Researcher: The target is ATPase P from Paenibacillus, possibly a single domain: MENKEVKIAIDGMGCKSCVAKIEKAVASVQGAEGTVDFGEKTALITAQDNSSSDEALDAIRKLGYGVSVLA

The starting antibody Fv, numbered sequentially along each chain, is: VH: EVQLVESGGGVVQPGGSLRLSCVASGFSIRGKFFNWVRQAPGKGLEWVAFVSSLSGYRYYAESVRGRFTISRDDSKNTVFLQMDSLRPEDTAIYYCAKEYVAIIDGELVDALDHWGQGTLVTVSS VL: QSALTQPASVSGSPGQSITISCTGTSSNIGRYDDISWYRQHPGEAPKAIIFDVSRRPSGISNRFSGSKFGNTASLTISGLQAEDEADYYCAAYEGSVSVLFGGGTKVTVL

Co-folded model of the target and the binder:
Amino acid sequence: MENKEVKIAIDGMGCKSCVAKIEKAVASVQGAEGTVDFGEKTALITAQDNSSSDEALDAIRKLGYGVSVLA
Amino acid sequence: EVQLVESGGGVVQPGGSLRLSCVASGFSIRGKFFNWVRQAPGKGLEWVAFVSSLSGYRYYAESVRGRFTISRDDSKNTVFLQMDSLRPEDTAIYYCAKEYVAIIDGELVDALDHWGQGTLVTVSS
Amino acid sequence: QSALTQPASVSGSPGQSITISCTGTSSNIGRYDDISWYRQHPGEAPKAIIFDVSRRPSGISNRFSGSKFGNTASLTISGLQAEDEADYYCAAYEGSVSVLFGGGTKVTVL
């Protein structure tokens, strides 16, 4: 199995409590996990496959945050 | 079987310290979110502290800020609550609780879906 | 003090329906559907019985239902039974990290 790593920029992260909300959104996706950096306004998503990765990004977008892939 | 077991409670004098442990079994705590919730004798539930998963962010009720520290060690499958500068009003049963987290209809849904049986902390002079 | 207001007690006879109210503000219950209910039998830990306003965890009887209108969430117990005698707490999340609990309602089955 091949894990996918995606670094994203997150627009709309205005407070530290947003970190928990975003981290929870990623964790709600089976096969995905992530770390959120409030200072950089970024997250690093690790997922089992492209489907789980896409689903994690979509979970963040559904909460109203902007998501741009950096790497 | 999913279980959370708290330990480390006891009787201490005001100004003392205690360290509570919450050992999880039947699942890995990695990727999960945890709270401590306390209940004074004959009283209601009071949220105490929250720890996120991989990012390690921690939040506290104002009543305990600066005195209590929540932490976790995922390799030991354990969540902790360090309690310093204890006061009589901290007397309570302390519960460890796991969050259920989901995205439903574009909203984050949270609930405390699994609770331990609690550990009693008594602060008396 | 609790930020969510519940009645101190509610009673009913076996087979009846009772409703427990939980009133917050436009900043919590009035704004978000992240509302849950917990039952606590004497000497036991709380157990989740309703989340997301009206959803039941697996194993929770369909006699328990939840709703909300404005700033007030409600838990309804239909077909009241002796084992429903317990304390009931509503909760709302604030900022996805802190939990606001109601003061609790003691349910008595007459």

Modeller: All structures here are computed, and each binding change reflects a model's assessment of the interface rather than a measurement.

Researcher: In the first round, does VH Ser28Thr/Ser55Ile/Gly106Asp with VL Ser96Asp compromise binding?

Modeller: Yes, predicted binding falls, so the parent sequence stays. In CDR-H2, VH Ser55 hydrogen-bonds to target Glu23 and the Val36 backbone. Isoleucine loses those bonds, and neighbouring Ser53 and Leu54 lose their backbone bonds to Glu23. VL Asp96 trades a backbone bond with target Lys24 for a hydrogen bond to Ser17, while VH Asp106 settles against target Lys62. No substitution can be blamed individually.

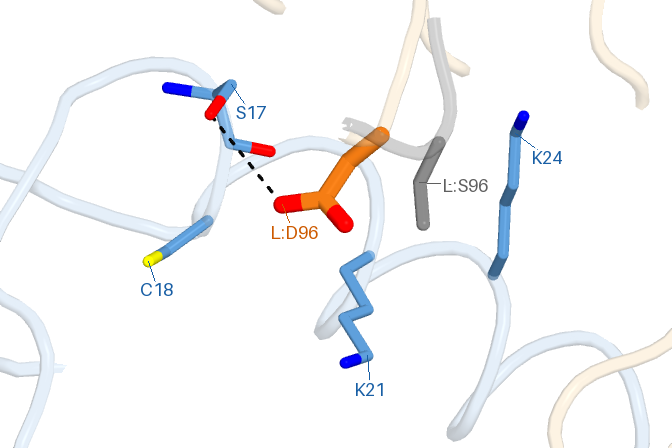
VL Ser96Asp near target Ser17, Lys21 and Lys24, with the old side chain gray, the new one orange and the target blue. In every panel, a dashed line is a polar contact in that particular model; the text follows the consensus of the predictions, so the two can differ.

Researcher: Does VH Arg30His/Leu54Lys/Asp110Gln with VL Ser96Trp improve complementarity?

Modeller: No, modelled binding worsens. The salt bridges from VH Arg30 to target Glu33 and from VH Asp110 to target Lys24 become hydrogen bonds. VH Lys54 forms its own bridge to Glu33, and VL Trp96 adds contact with target Ser17, but CDR-H2 loses most of its bonds to target Glu23.

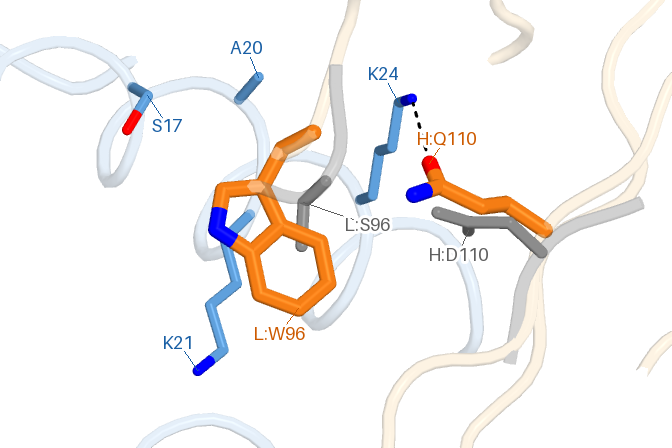
VL Ser96Trp and VH Asp110Gln near target Ser17, Lys21 and Lys24.

Researcher: Is binding stronger or weaker with VH Glu107Ser?

Modeller: Neither; it is predicted to be about equal, and the parent sequence stands. Both side chains at this CDR-H3 position only graze target Leu63.

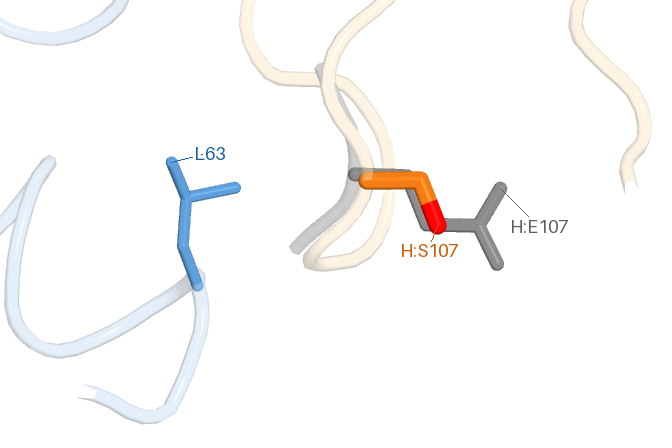
VH Glu107Ser beside target Leu63.

Researcher: Is VH Phe33Tyr/Phe50Trp/Tyr57Ile/Ala102His likely to strengthen binding?

Modeller: No, it is expected to weaken it greatly. In the parent sequence, VH Phe33, Phe50 and Tyr57 lie along the target helix from Val19 to Ala27. Enlarging both phenylalanines might crowd that fit, but the variant has no reliable pose to confirm this.

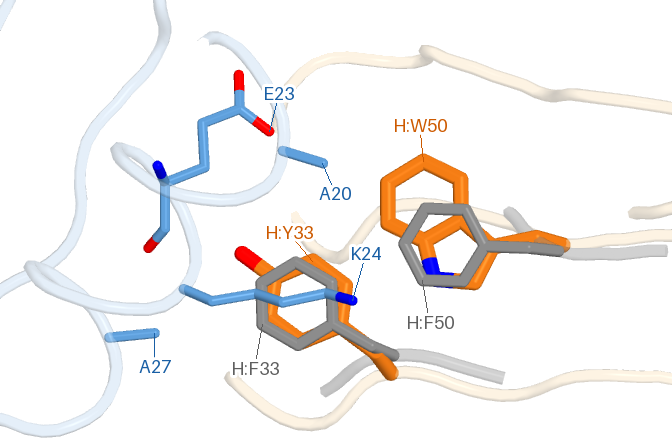
VH Phe33Tyr/Phe50Trp with target Ala20, Glu23, Lys24 and Ala27.

Researcher: Is VH Glu107Arg a gain or a loss?

Modeller: A predicted gain, and it enters the parent sequence. Arginine, like glutamate, merely brushes target Leu63, so the contacts offer no explanation. Removing the negative charge seems insufficient, since serine does that too.

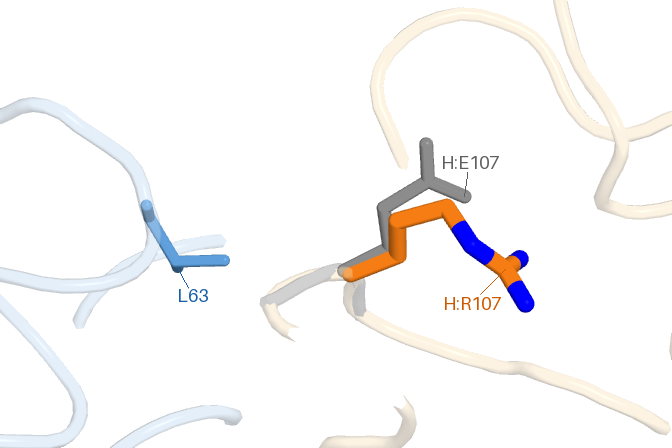
VH Glu107Arg beside target Leu63.

Researcher: Where does VH Phe33Leu/Val101Ile/Gly106Ala with VL Ser96Ala stand against the new parent sequence?

Modeller: Far behind in predicted binding. In CDR-H1, VH Leu33 lacks the ring's contact with target Glu23. VH Phe50 also leaves target Ala20, and VH Ser53 and Leu54 lose their bonds to Glu23. New contacts, from VH Ile101 to target Ser28 and VL Ala96 to target Ser17, apparently cannot compensate.

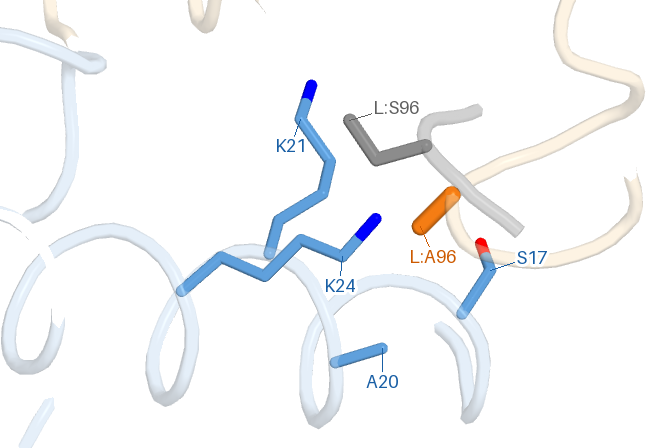
VL Ser96Ala near target Ser17, Lys21 and Lys24.

Researcher: Does VH Ser55His compromise binding?

Modeller: Yes, severely in the prediction. Histidine loses all of serine's bonds to target Glu23 and Val36 and only skims Thr35. VH Ser53 and Leu54 release Glu23 as well. This suggests that a small hydroxyl side chain holds the loop around the carboxylate, where a ring fits poorly.

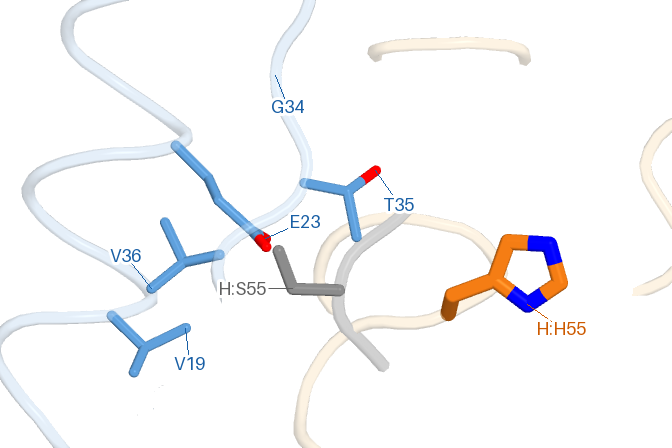
VH Ser55His near target Glu23, Thr35 and Val36.

Researcher: Does VH Ser55Ile on its own improve complementarity?

Modeller: No, computed binding is much worse. Isoleucine rests against target Thr35, but its side chain cannot hydrogen-bond. The links to target Glu23 and Val36 vanish, along with VH Leu54's bond to Glu23. Nonpolar packing appears a poor replacement here.

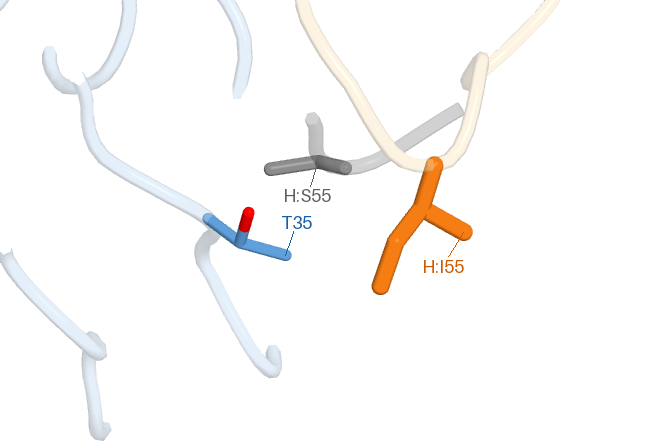
VH Ser55Ile beside target Thr35, with the old binder laid onto the new pose.

Researcher: Stronger or weaker with VH Arg30Lys/Ser53Arg/Glu99Ile/Ala102Glu?

Modeller: Much weaker, by prediction. Isoleucine cannot keep the salt bridge between VH Glu99, in CDR-H3, and target Lys24. Arginine also adds bulk where VH Ser53 bonds to target Glu23. Either could matter, but the model finds no dependable pose.

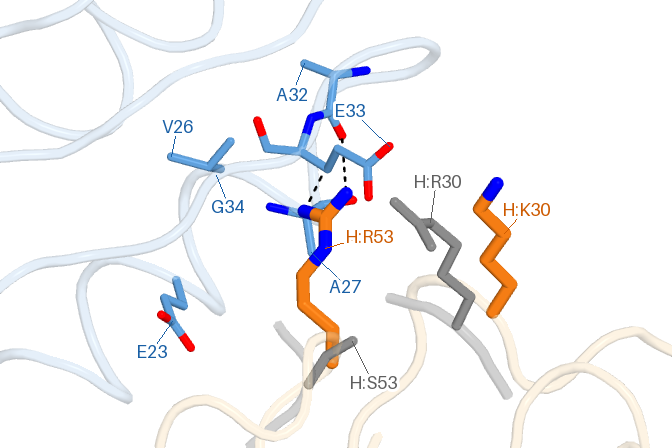
VH Arg30Lys/Ser53Arg near target Glu23, Ala27 and Glu33.

Researcher: Is VH Phe33Trp/Phe50Val/Tyr57Phe with VL Val97Thr likely to strengthen binding?

Modeller: No, a large drop is predicted. VH Trp33 reaches target Ala20 but leaves Ala27, and the shorter Val50 loses phenylalanine's hold on Ala20 and Lys24. VH Phe57 gives up target Lys16, Ser17 and Ala20, and VL Thr97 leaves Ser17. VH Ser52, Ser53 and Leu54 all lose their bonds to target Glu23, so the aromatic packing may help position that loop.

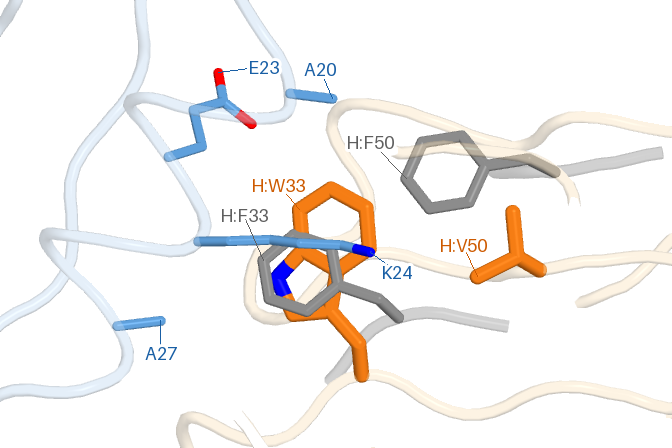
VH Phe33Trp/Phe50Val with target Ala20, Glu23, Lys24 and Ala27.

Researcher: Is VH Ser55Asn a gain or a loss?

Modeller: A predicted loss, though milder than with histidine or isoleucine. Asparagine can donate hydrogen bonds, yet it makes no lasting target contact, and VH Ser53 and Leu54 again let go of target Glu23. Polarity alone seems inadequate without the right geometry.

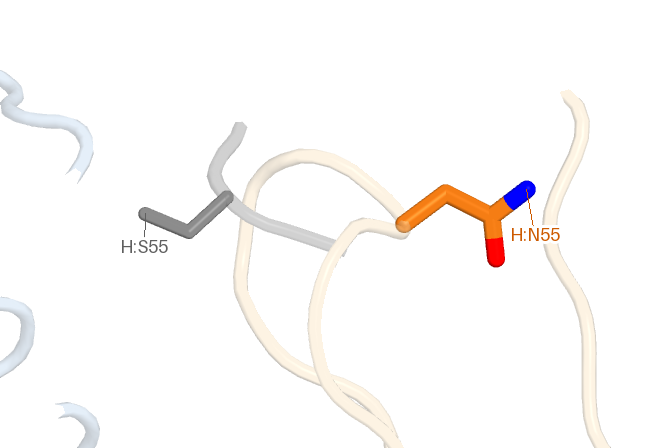
VH Ser55Asn, with the old binder laid onto the new pose and no target residue close enough to draw.

Researcher: Where does VH Phe33Leu/Ser52Glu/Ser55Phe/Tyr57Leu stand?

Modeller: Far behind the parent sequence in the model, with no trustworthy pose. It removes both hydroxyls that bond to target Glu23 and two rings that cover the helix. VH Glu52 might also repel Glu23, although these effects cannot be separated.

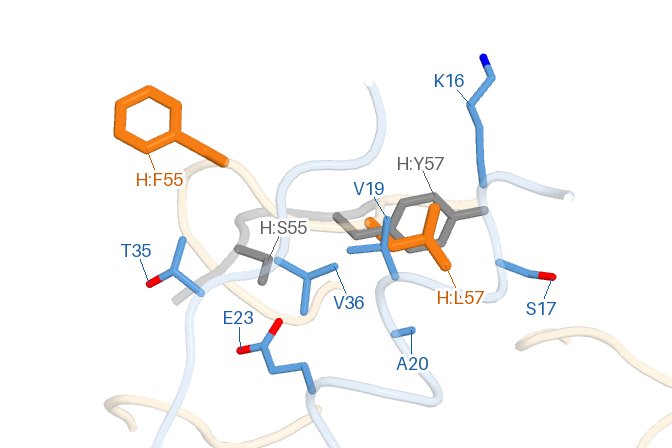
VH Ser55Phe/Tyr57Leu near target Val19, Glu23 and Val36, with the variant laid onto the earlier design's pose.

Researcher: Does VH Ser52Arg/Ser55Lys compromise binding?

Modeller: Yes, predicted binding falls steeply. VH Arg52 replaces serine's hydrogen bond to target Glu23 with a salt bridge, but Lys55 only grazes target Thr35, and the loop's backbone bonds to Glu23 disappear. Opposite charge apparently cannot make up for a close-fitting set of donors.

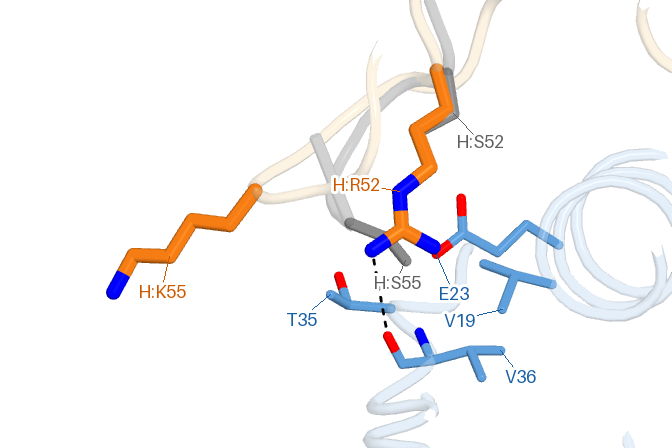
VH Ser52Arg/Ser55Lys near target Glu23 and Thr35, with the old binder laid onto the new pose.

Researcher: Does VH Gly106Asp/Asp110Glu improve complementarity?

Modeller: Yes, modelled binding improves, and both CDR-H3 substitutions join the parent sequence. VH Glu110 keeps the salt bridge to target Lys24 and now packs against it too, plausibly thanks to its extra methylene. VH Asp106 rests on target Lys62, which glycine hardly reaches; the charges are compatible, though no salt bridge appears. VH Leu108 also gains target Leu63. Neither substitution is tested alone, so the credit belongs to the pair.

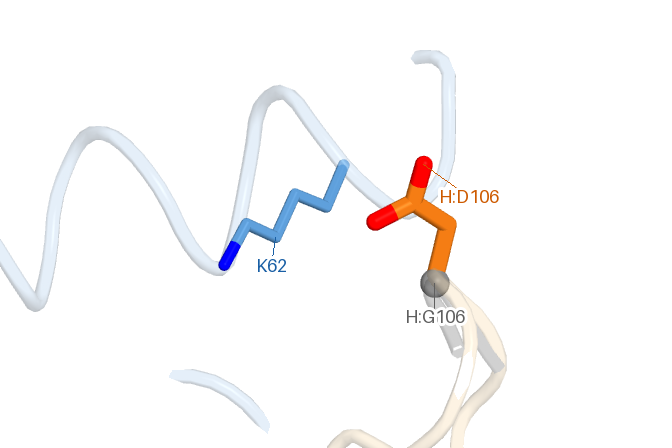
VH Gly106Asp beside target Lys62.

Researcher: Stronger or weaker with VH Ser28Thr/Ser55Thr/Tyr100Phe and VL Ser98Pro?

Modeller: Stronger in the prediction, so all four are kept. VH Thr55 has a hydroxyl at the same reach as serine's and preserves the bonds to target Glu23 and Val36. The other three positions make no persistent target contact before or after. VH Tyr57 gains packing on target Lys16 and Ala20, while VH Tyr59 loses its bond to the Lys16 backbone. These contacts leave the source of the gain unclear.

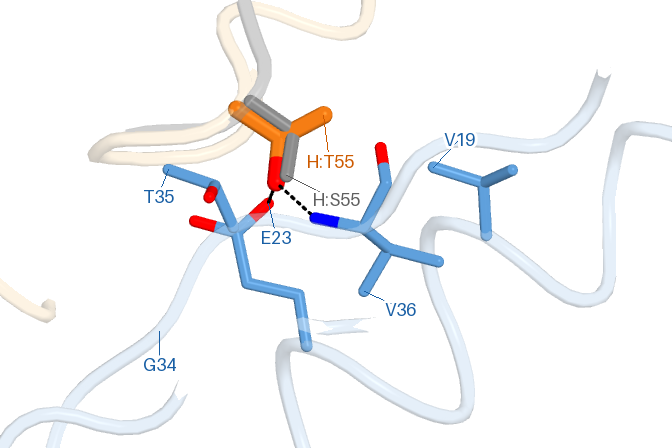
VH Ser55Thr near target Glu23, Thr35 and Val36.

Researcher: Which design is best overall?

Modeller: That last one, with a confidently modelled interface and far better predicted binding than the start. It carries VH Ser28Thr/Ser55Thr/Tyr100Phe/Gly106Asp/Glu107Arg/Asp110Glu and VL Ser98Pro: VH: EVQLVESGGGVVQPGGSLRLSCVASGFTIRGKFFNWVRQAPGKGLEWVAFVSSLTGYRYYAESVRGRFTISRDDSKNTVFLQMDSLRPEDTAIYYCAKEFVAIIDDRLVEALDHWGQGTLVTVSS VL: QSALTQPASVSGSPGQSITISCTGTSSNIGRYDDISWYRQHPGEAPKAIIFDVSRRPSGISNRFSGSKFGNTASLTISGLQAEDEADYYCAAYEGSVPVLFGGGTKVTVL

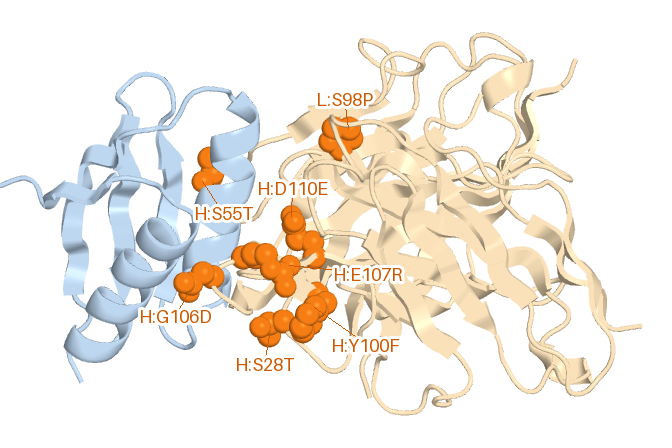
The final complex, with the target pale blue, the binder pale orange and side chains that differ from the start as orange spheres.

Researcher: What does this target want from a binder?

Modeller: The predictions favor surrounding target Glu23 with hydrogen-bond donors: serine at VH 52, the CDR-H2 backbone, and serine or threonine at VH 55, which also bonds to the target Val36 backbone. Target Lys24 suits acidic partners, VH Glu99 and Glu110, and target Glu33 pairs with VH Arg30.

The best design keeps aromatic VH Phe33, Phe50 and Tyr57 along the helix, nonpolar VH Val101, Ile103 and Leu108 over target Lys24, Ala25 and Leu63, and VL Ser96 and Val97 against target Lys21 and Ser17. At the edge, the predictions favor VH Arg107, for unclear reasons, and VH Asp106 in combination with Glu110.

Above all, they argue against bulky or hydroxyl-free side chains at VH 55. Reshaping the aromatic residues or removing the salt bridges also fares poorly, though only combined substitutions test that.